The target was a conserved repeat domain-containing protein from Bacteroidota, possibly just one domain of it.

Target sequence: MEVKADKSEMTADDTITFTVNVKNTGKVDGAEVVQLYVSDLKSSLPRPLKELKGFDKVFLKAGESKDVTITIDQSALSFFDPVKHDWVAEPGEFEVLVGSSSSDIRTTAKFTLR

Its site ran from a strand face bearing L52, K53, F55 and D56, past helical S75 and A76, to an aromatic patch formed by F79, F80 and W87.

The starting binder was a 65-residue minibinder: RKFDSDKEMAREVAEIVGVDPDNFAYKANPLPENDATIISLYDFESGRQYTLGFDADGEVVELDQ

Here is the predicted structure of the unmutated complex.
């Protein structure tokens, strides 16, 4: 499982698309699960270490590979600021973490919100 | 189980995680590729945040703290 982003920096009006290559290395056809988490590396307020921001399930024949795409925007990077009483996103460095579950992270990428 | 609105999804999140269903802020982020929705919830009482996913059928996908 590998993740690639279509850009390394995004602006407030932008989206970022992650492509996850998934391969069935087994001998049996089956569904494979992809979960994508985001971590805010320098949050000004407490945030969970990783937050679920995308997922998909794809069917793969034995030995088959497919690309799964997950697109997020600034809204997905936001947290609730109780002083402002609103959801806000702060510029900074983020990490995307991809795996089959929150405890099985297999690949990561970094990107920056400007 | 289909939901009629994002707010109904958020109320379901509140029930799952044990947050007062009348005392939270929420944000919904639809996933364009597969009709799933990510719900982010902030509990005004505790100050905690939660994020859950619902698939296209309305089933809960992931419980992360």
């Amino acid at each position: 499982m590998e993740v690639k982003a279509d850009k390394s920096e995004m602006t407030a009006d932008d989206t970022i698309t992650f492509t996850v290559n998934v391969k069935n290395t087994g001998k049996v056809d089956g569904a494979e699960v992809v979960q994508l988490y985001v971590s805010d590396l320098k949050s000004s307020l407490p945030r969970p270490l990783k937050e679920l921001k995308g997922f998909d399930k794809v069917f793969l024949k034995a030995g088959e590979s497919k690309d799964v795409t997950i697109t997020i925007d600034q809204s997905a990077l936001s947290f609730f600021d109780p002083v402002k009483h609103d959801w806000v996103a702060e510029p900074g460095e983020f990490e995307v973490l991809v795996g089959s579950s929150s405890s099985d992270i297999r690949t990561t990428a970094k990107f920056t919100l400007r | 189980r289909k939901f009629d609105s994002d707010k109904e999804m958020a109320r379901e999140v509140a029930e799952i995680v044990g947050v007062d269903p009348d005392n939270f802020a929420y944000k919904a982020n639809p996933l364009p590729e597969n009709d799933a929705t990510i719900i982010s919830l902030y509990d005004f009482e505790s100050g905690r945040q939660y994020t859950l996913g619902f698939d296209a059928d309305g089933e809960v996908v992931e419980l992360d703290q």

It presented its sheet to this site, with binder Y26 making a backbone hydrogen bond to target W87. Each variant was built on the incumbent, the best design up to that point. All structures and effects on binding were computed, so they are plausible estimates and not measurements.

## Variant 1: positions 38, 51 and 63

I38→V + T51→F + L63→S was predicted to tighten the complex relative to the starting design. On the binder's third strand, T51 had met only target L52, whereas F51 spread across P48, E51, L52 and K53. V38 gave up target L52, and S63 only grazed the target. The ring's broader coverage plausibly helped, although no substitution was tested alone. This variant became the incumbent.

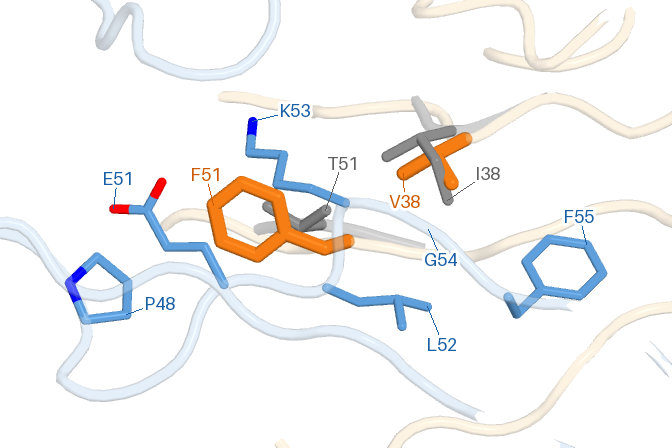
I38→V and T51→F near target P48, L52, K53 and F55, with old side chains gray, new ones orange and target residues blue. Here and below, any dashes link polar atoms that lie close in one sampled model; the text follows the consensus of the predictions, so the two can differ.

## Variant 2: positions 31 and 63

Against the incumbent, L31→P + S63→Y came out far worse in predicted binding. In the binder's first strand, L31 had rested against target G54, while proline merely brushed T71. Y63 remained peripheral, and binder N34 lost its hydrogen bonds to target D56 and T69. Proline, lacking a backbone NH, may have disturbed the strand and the following loop.

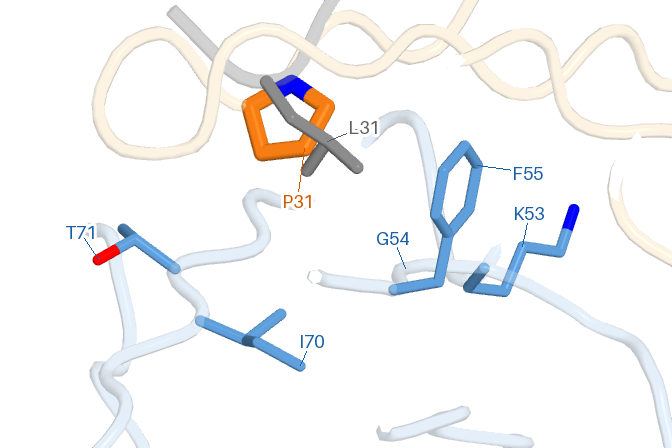
L31→P near target G54, F55 and T71.

## Variant 3: positions 40 and 52

S40→A + L52→P was predicted to weaken binding. Binder S40, in the second strand, had hydrogen-bonded to target K53 and touched W87; alanine kept only the W87 contact. Binder position 52 hardly reached the target either way, so any harm from proline probably came through distorting the third strand.

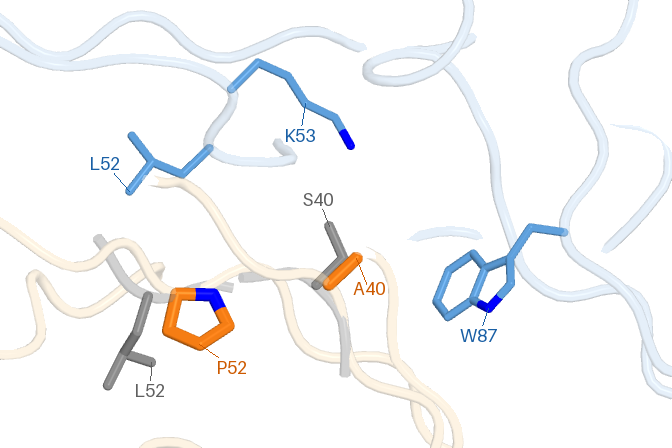
S40→A and L52→P near target L52, K53 and W87.

## Variant 4: positions 38, 49 and 61

The complex bearing V38→I + Q49→L + V61→I was likely no tighter or looser than the incumbent's. I38 regained target L52, and L49 reached beyond P48 to F79 and W87. However, I61 lost target Q35, and binder S40 and N34 lost hydrogen bonds to K53 and T69. Gains and losses may have cancelled, and the incumbent stayed.

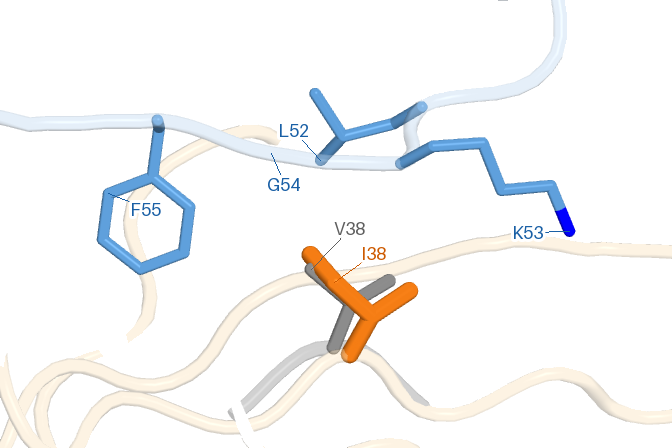
V38→I near target L52, K53 and F55.

## Variant 5: positions 31 and 51

Compared with the incumbent, L31→F + F51→M was computed to bind far worse. F31 added target K53 to its G54 contact, but M51 kept only E51, abandoning P48, L52 and K53. Binder S40 also lost its bond to K53. A flexible methionine seemed a poor replacement for a broad ring, though F31 may share the blame.

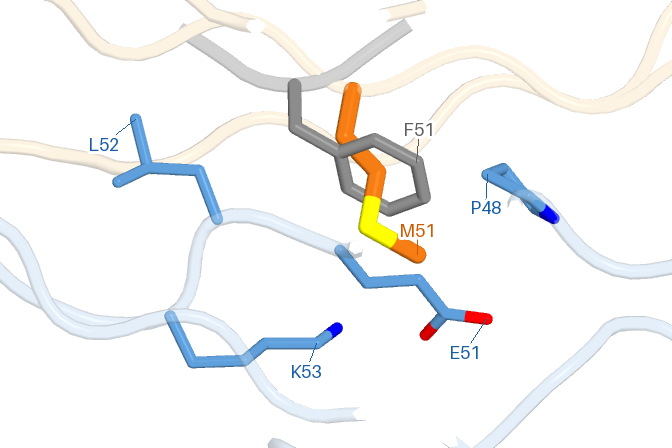
F51→M near target P48, E51, L52 and K53.

## Variant 6: positions 36 and 42

A36→W + Y42→M sharply weakened predicted binding. In the second strand, W36 touched target D56 as well as F55, while binder N34 lost its packing against D56 and its bond to T69. The bulky indole may have crowded that loop. M42 still met target F80, but without tyrosine's aromatic face.

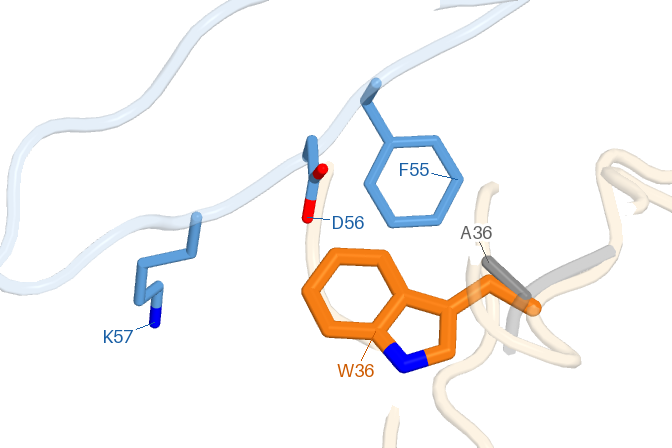
A36→W near target F55, D56 and K57.

## Variant 7: positions 36 and 49

With A36→T + Q49→Y, the modelled complex was likely tighter than the incumbent's. T36 kept alanine's contact with target F55 and added a hydrogen bond to its backbone. On the third strand, Y49 retained target P48, reached W87 and hydrogen-bonded to the F80 backbone. Binder A25 and Y42 also gained contact with W87. Both new side chains combine a packing surface with a hydroxyl, which apparently suited these spots. Both were carried forward.

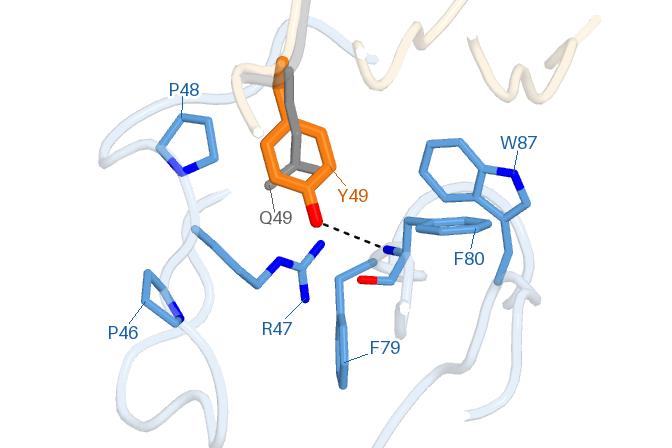
Q49→Y near target P48, F79, F80 and W87.

## Variant 8: positions 34 and 51

Set beside the new incumbent, N34→Y + F51→Y fared far worse in predicted binding. No reliable bound arrangement emerged, so the new contacts were unknown. The substitutions removed a small loop amide bonded to target D56 and the T69 backbone, and added a hydroxyl to a well-packed ring. Either could have been responsible.

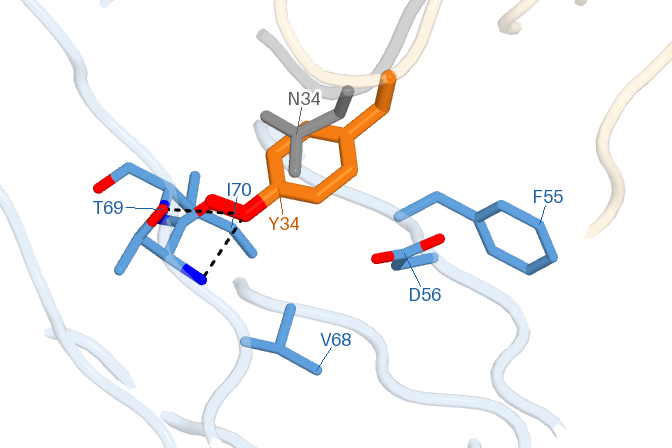
N34→Y near target F55, D56 and T69.

## Variant 9: positions 31 and 40

L31→N + S40→G was expected to weaken binding. N31 left target G54 and only skimmed I70. G40, having no side chain, lost the bond to target K53 and most of the W87 contact. Binder F51 also slipped off P48, suggesting that the effects spread across the sheet.

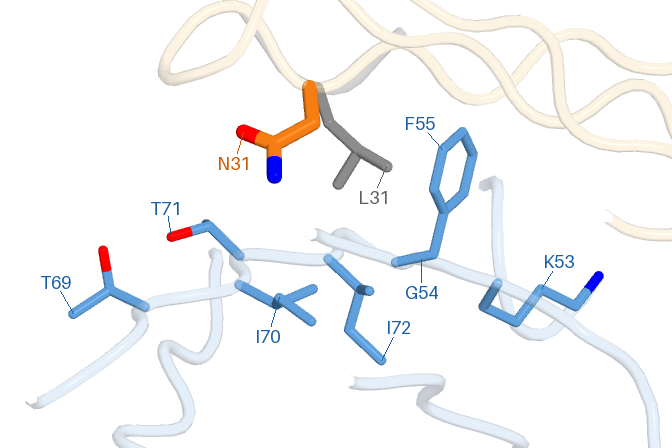
L31→N near target G54, F55 and I70.

## Variant 10: positions 44 and 64

The complex with F44→W + D64→E was predicted to be looser than the incumbent's. Binder F44, in a loop, had lain against target F80 and H85, whereas tryptophan kept only H85. E64 touched target S102 just as aspartate had. The larger ring probably fitted this edge of the aromatic patch less well.

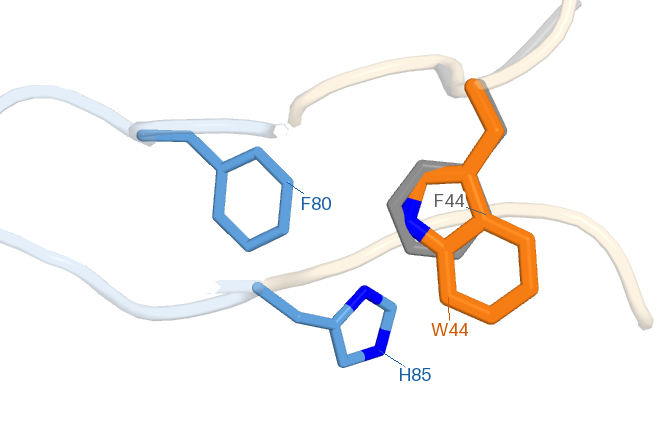
F44→W near target F80 and H85.

## Variant 11: positions 61 and 62

Relative to the incumbent, V61→L + E62→A was computed to bind better. On the fourth strand, L61 extended from target F55 to K57. E62 had made no lasting contact, but A62 settled against target Q35, L52 and F55. Closer nonpolar packing apparently outweighed the loss of binder T36's hydrogen bond and of binder D55's salt bridge to target K57. This variant became the incumbent.

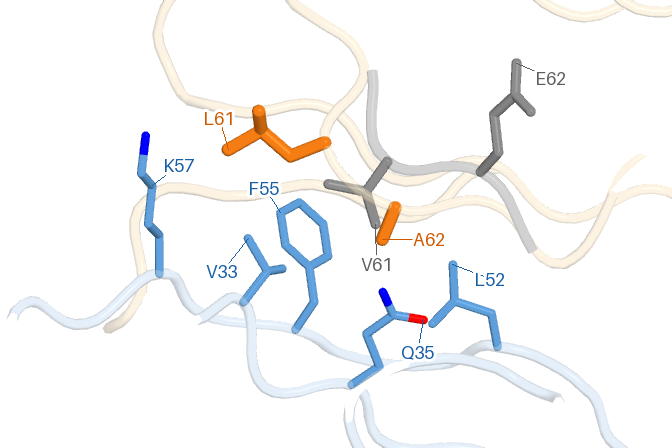
V61→L and E62→A near target Q35, L52, F55 and K57.

## Variant 12: positions 8 and 15

E8→A + E15→R had no clear effect on predicted binding. Both positions lay in the binder's helix and had no lasting target contact before or after, which probably explains why changing their charge mattered so little. The incumbent stayed.

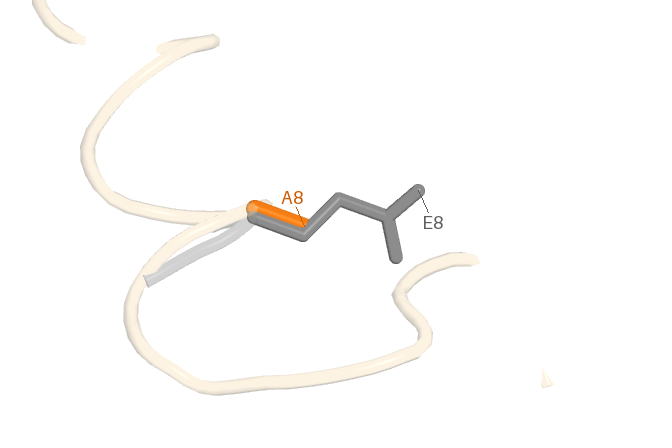
E8→A, with no target residue close enough to be drawn.

## Variant 13: positions 29, 49 and 52

N29→Q + Y49→F + L52→Q likely gave a much looser complex in the model. Q29 traded a hydrogen bond to target S75 for one to the K53 backbone. F49 sat among target P48, F79, F80 and W87 but could not bond to the F80 backbone, and Q52 stayed marginal. Binder A25 and Y42 lost W87. Extra ring contacts apparently could not offset these losses.

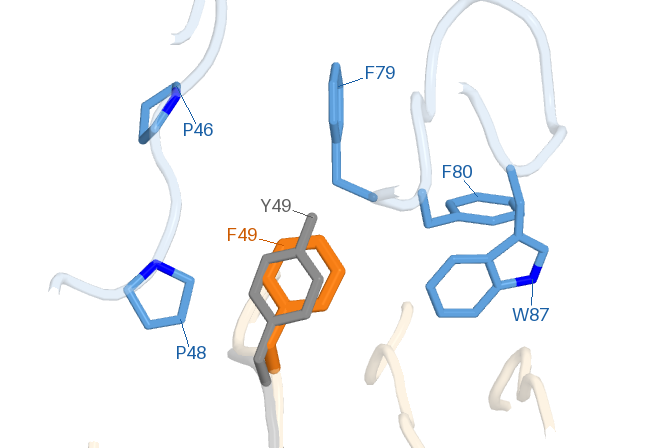
Y49→F near target P48, F79, F80 and W87.

## Variant 14: positions 29, 40 and 55

Against the incumbent, N29→D + S40→F + D55→Q was predicted to be far worse. The model could not place this binder with confidence. A charge replacing N29 beside target S75, or a ring replacing little S40 between target K53 and W87, might have disrupted the fit. Binder D55 had made only glancing contact.

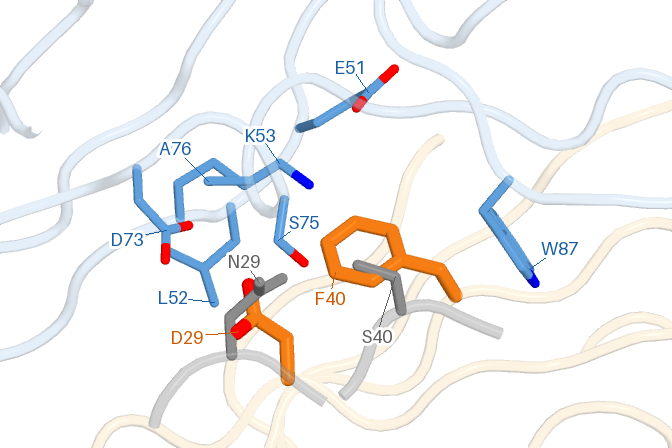
S40→F and N29→D near target K53, S75, A76 and W87.

## Variant 15: positions 27 and 31

K27→L + L31→D greatly weakened predicted binding. L27 preserved lysine's contacts with target S75 and W87. D31 left target G54 to hydrogen-bond with the T71 backbone, while binder N34 lost its bond to D56. The new polar contact seemingly did not repay the loss of leucine's packing, although L27 could also have contributed.

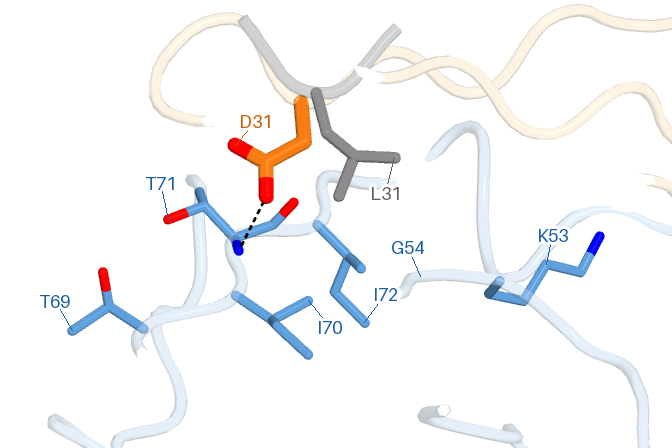
L31→D near target G54, I70 and T71.

## Variant 16: positions 40 and 44

The complex bearing S40→V + F44→N was expected to be looser than the incumbent's. V40 touched target W87 but had no hydroxyl to offer K53. N44 lost target H85 and scarcely reached F80. Each substitution thus removed an interaction, and their effects could not be separated.

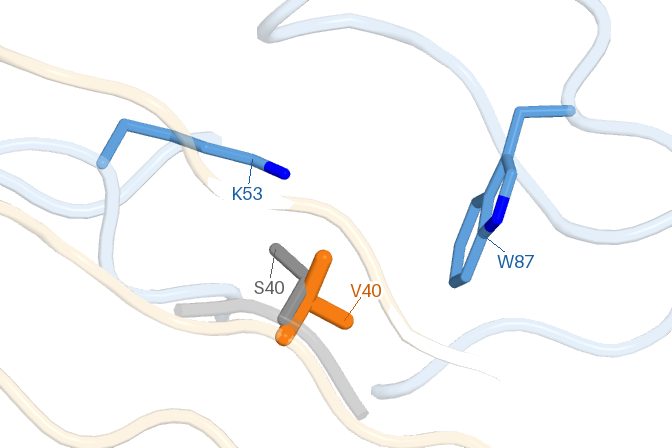
S40→V near target K53 and W87.

## What the predictions favored

The best design was variant 11, carrying T36→-position threonine together with V38, Y49, F51, L61, A62 and S63. It was predicted to bind far better than the starting design, with a confidently modelled interface.

Final sequence: RKFDSDKEMAREVAEIVGVDPDNFAYKANPLPENDTTVISLYDFESGRYYFLGFDADGEVLASDQ

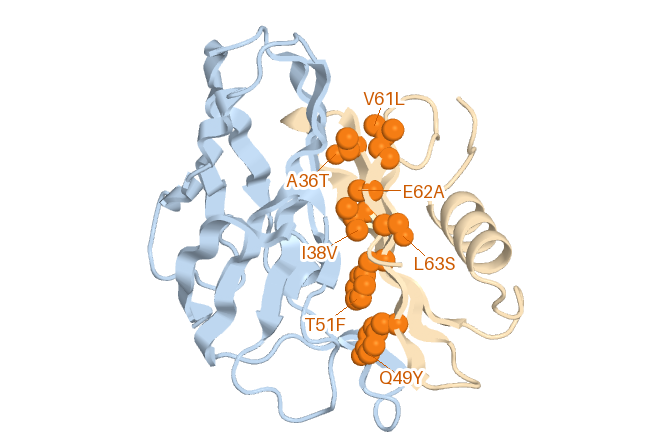
The final complex, with the target pale blue, the binder pale orange and side chains that differ from the start as orange spheres.

The predictions favored aromatic coverage: binder F51 across target P48 and E51 to K53, and binder Y42, F44 and Y49 around target F80 and W87, with Y49 also hydrogen-bonding. Around target F55, they favored small or aliphatic side chains at binder positions 36, 38, 61 and 62. They also favored keeping binder L31 against target G54, and the compact polar N29, N34 and S40 for bonds to target S75, D56 and K53 respectively.

Substitutions always came in groups, so these preferences remain inferences. Still, the predictions argued against strand prolines, bulky rings at 34, 36 or 40, and every replacement tried for L31, S40, F44 or F51.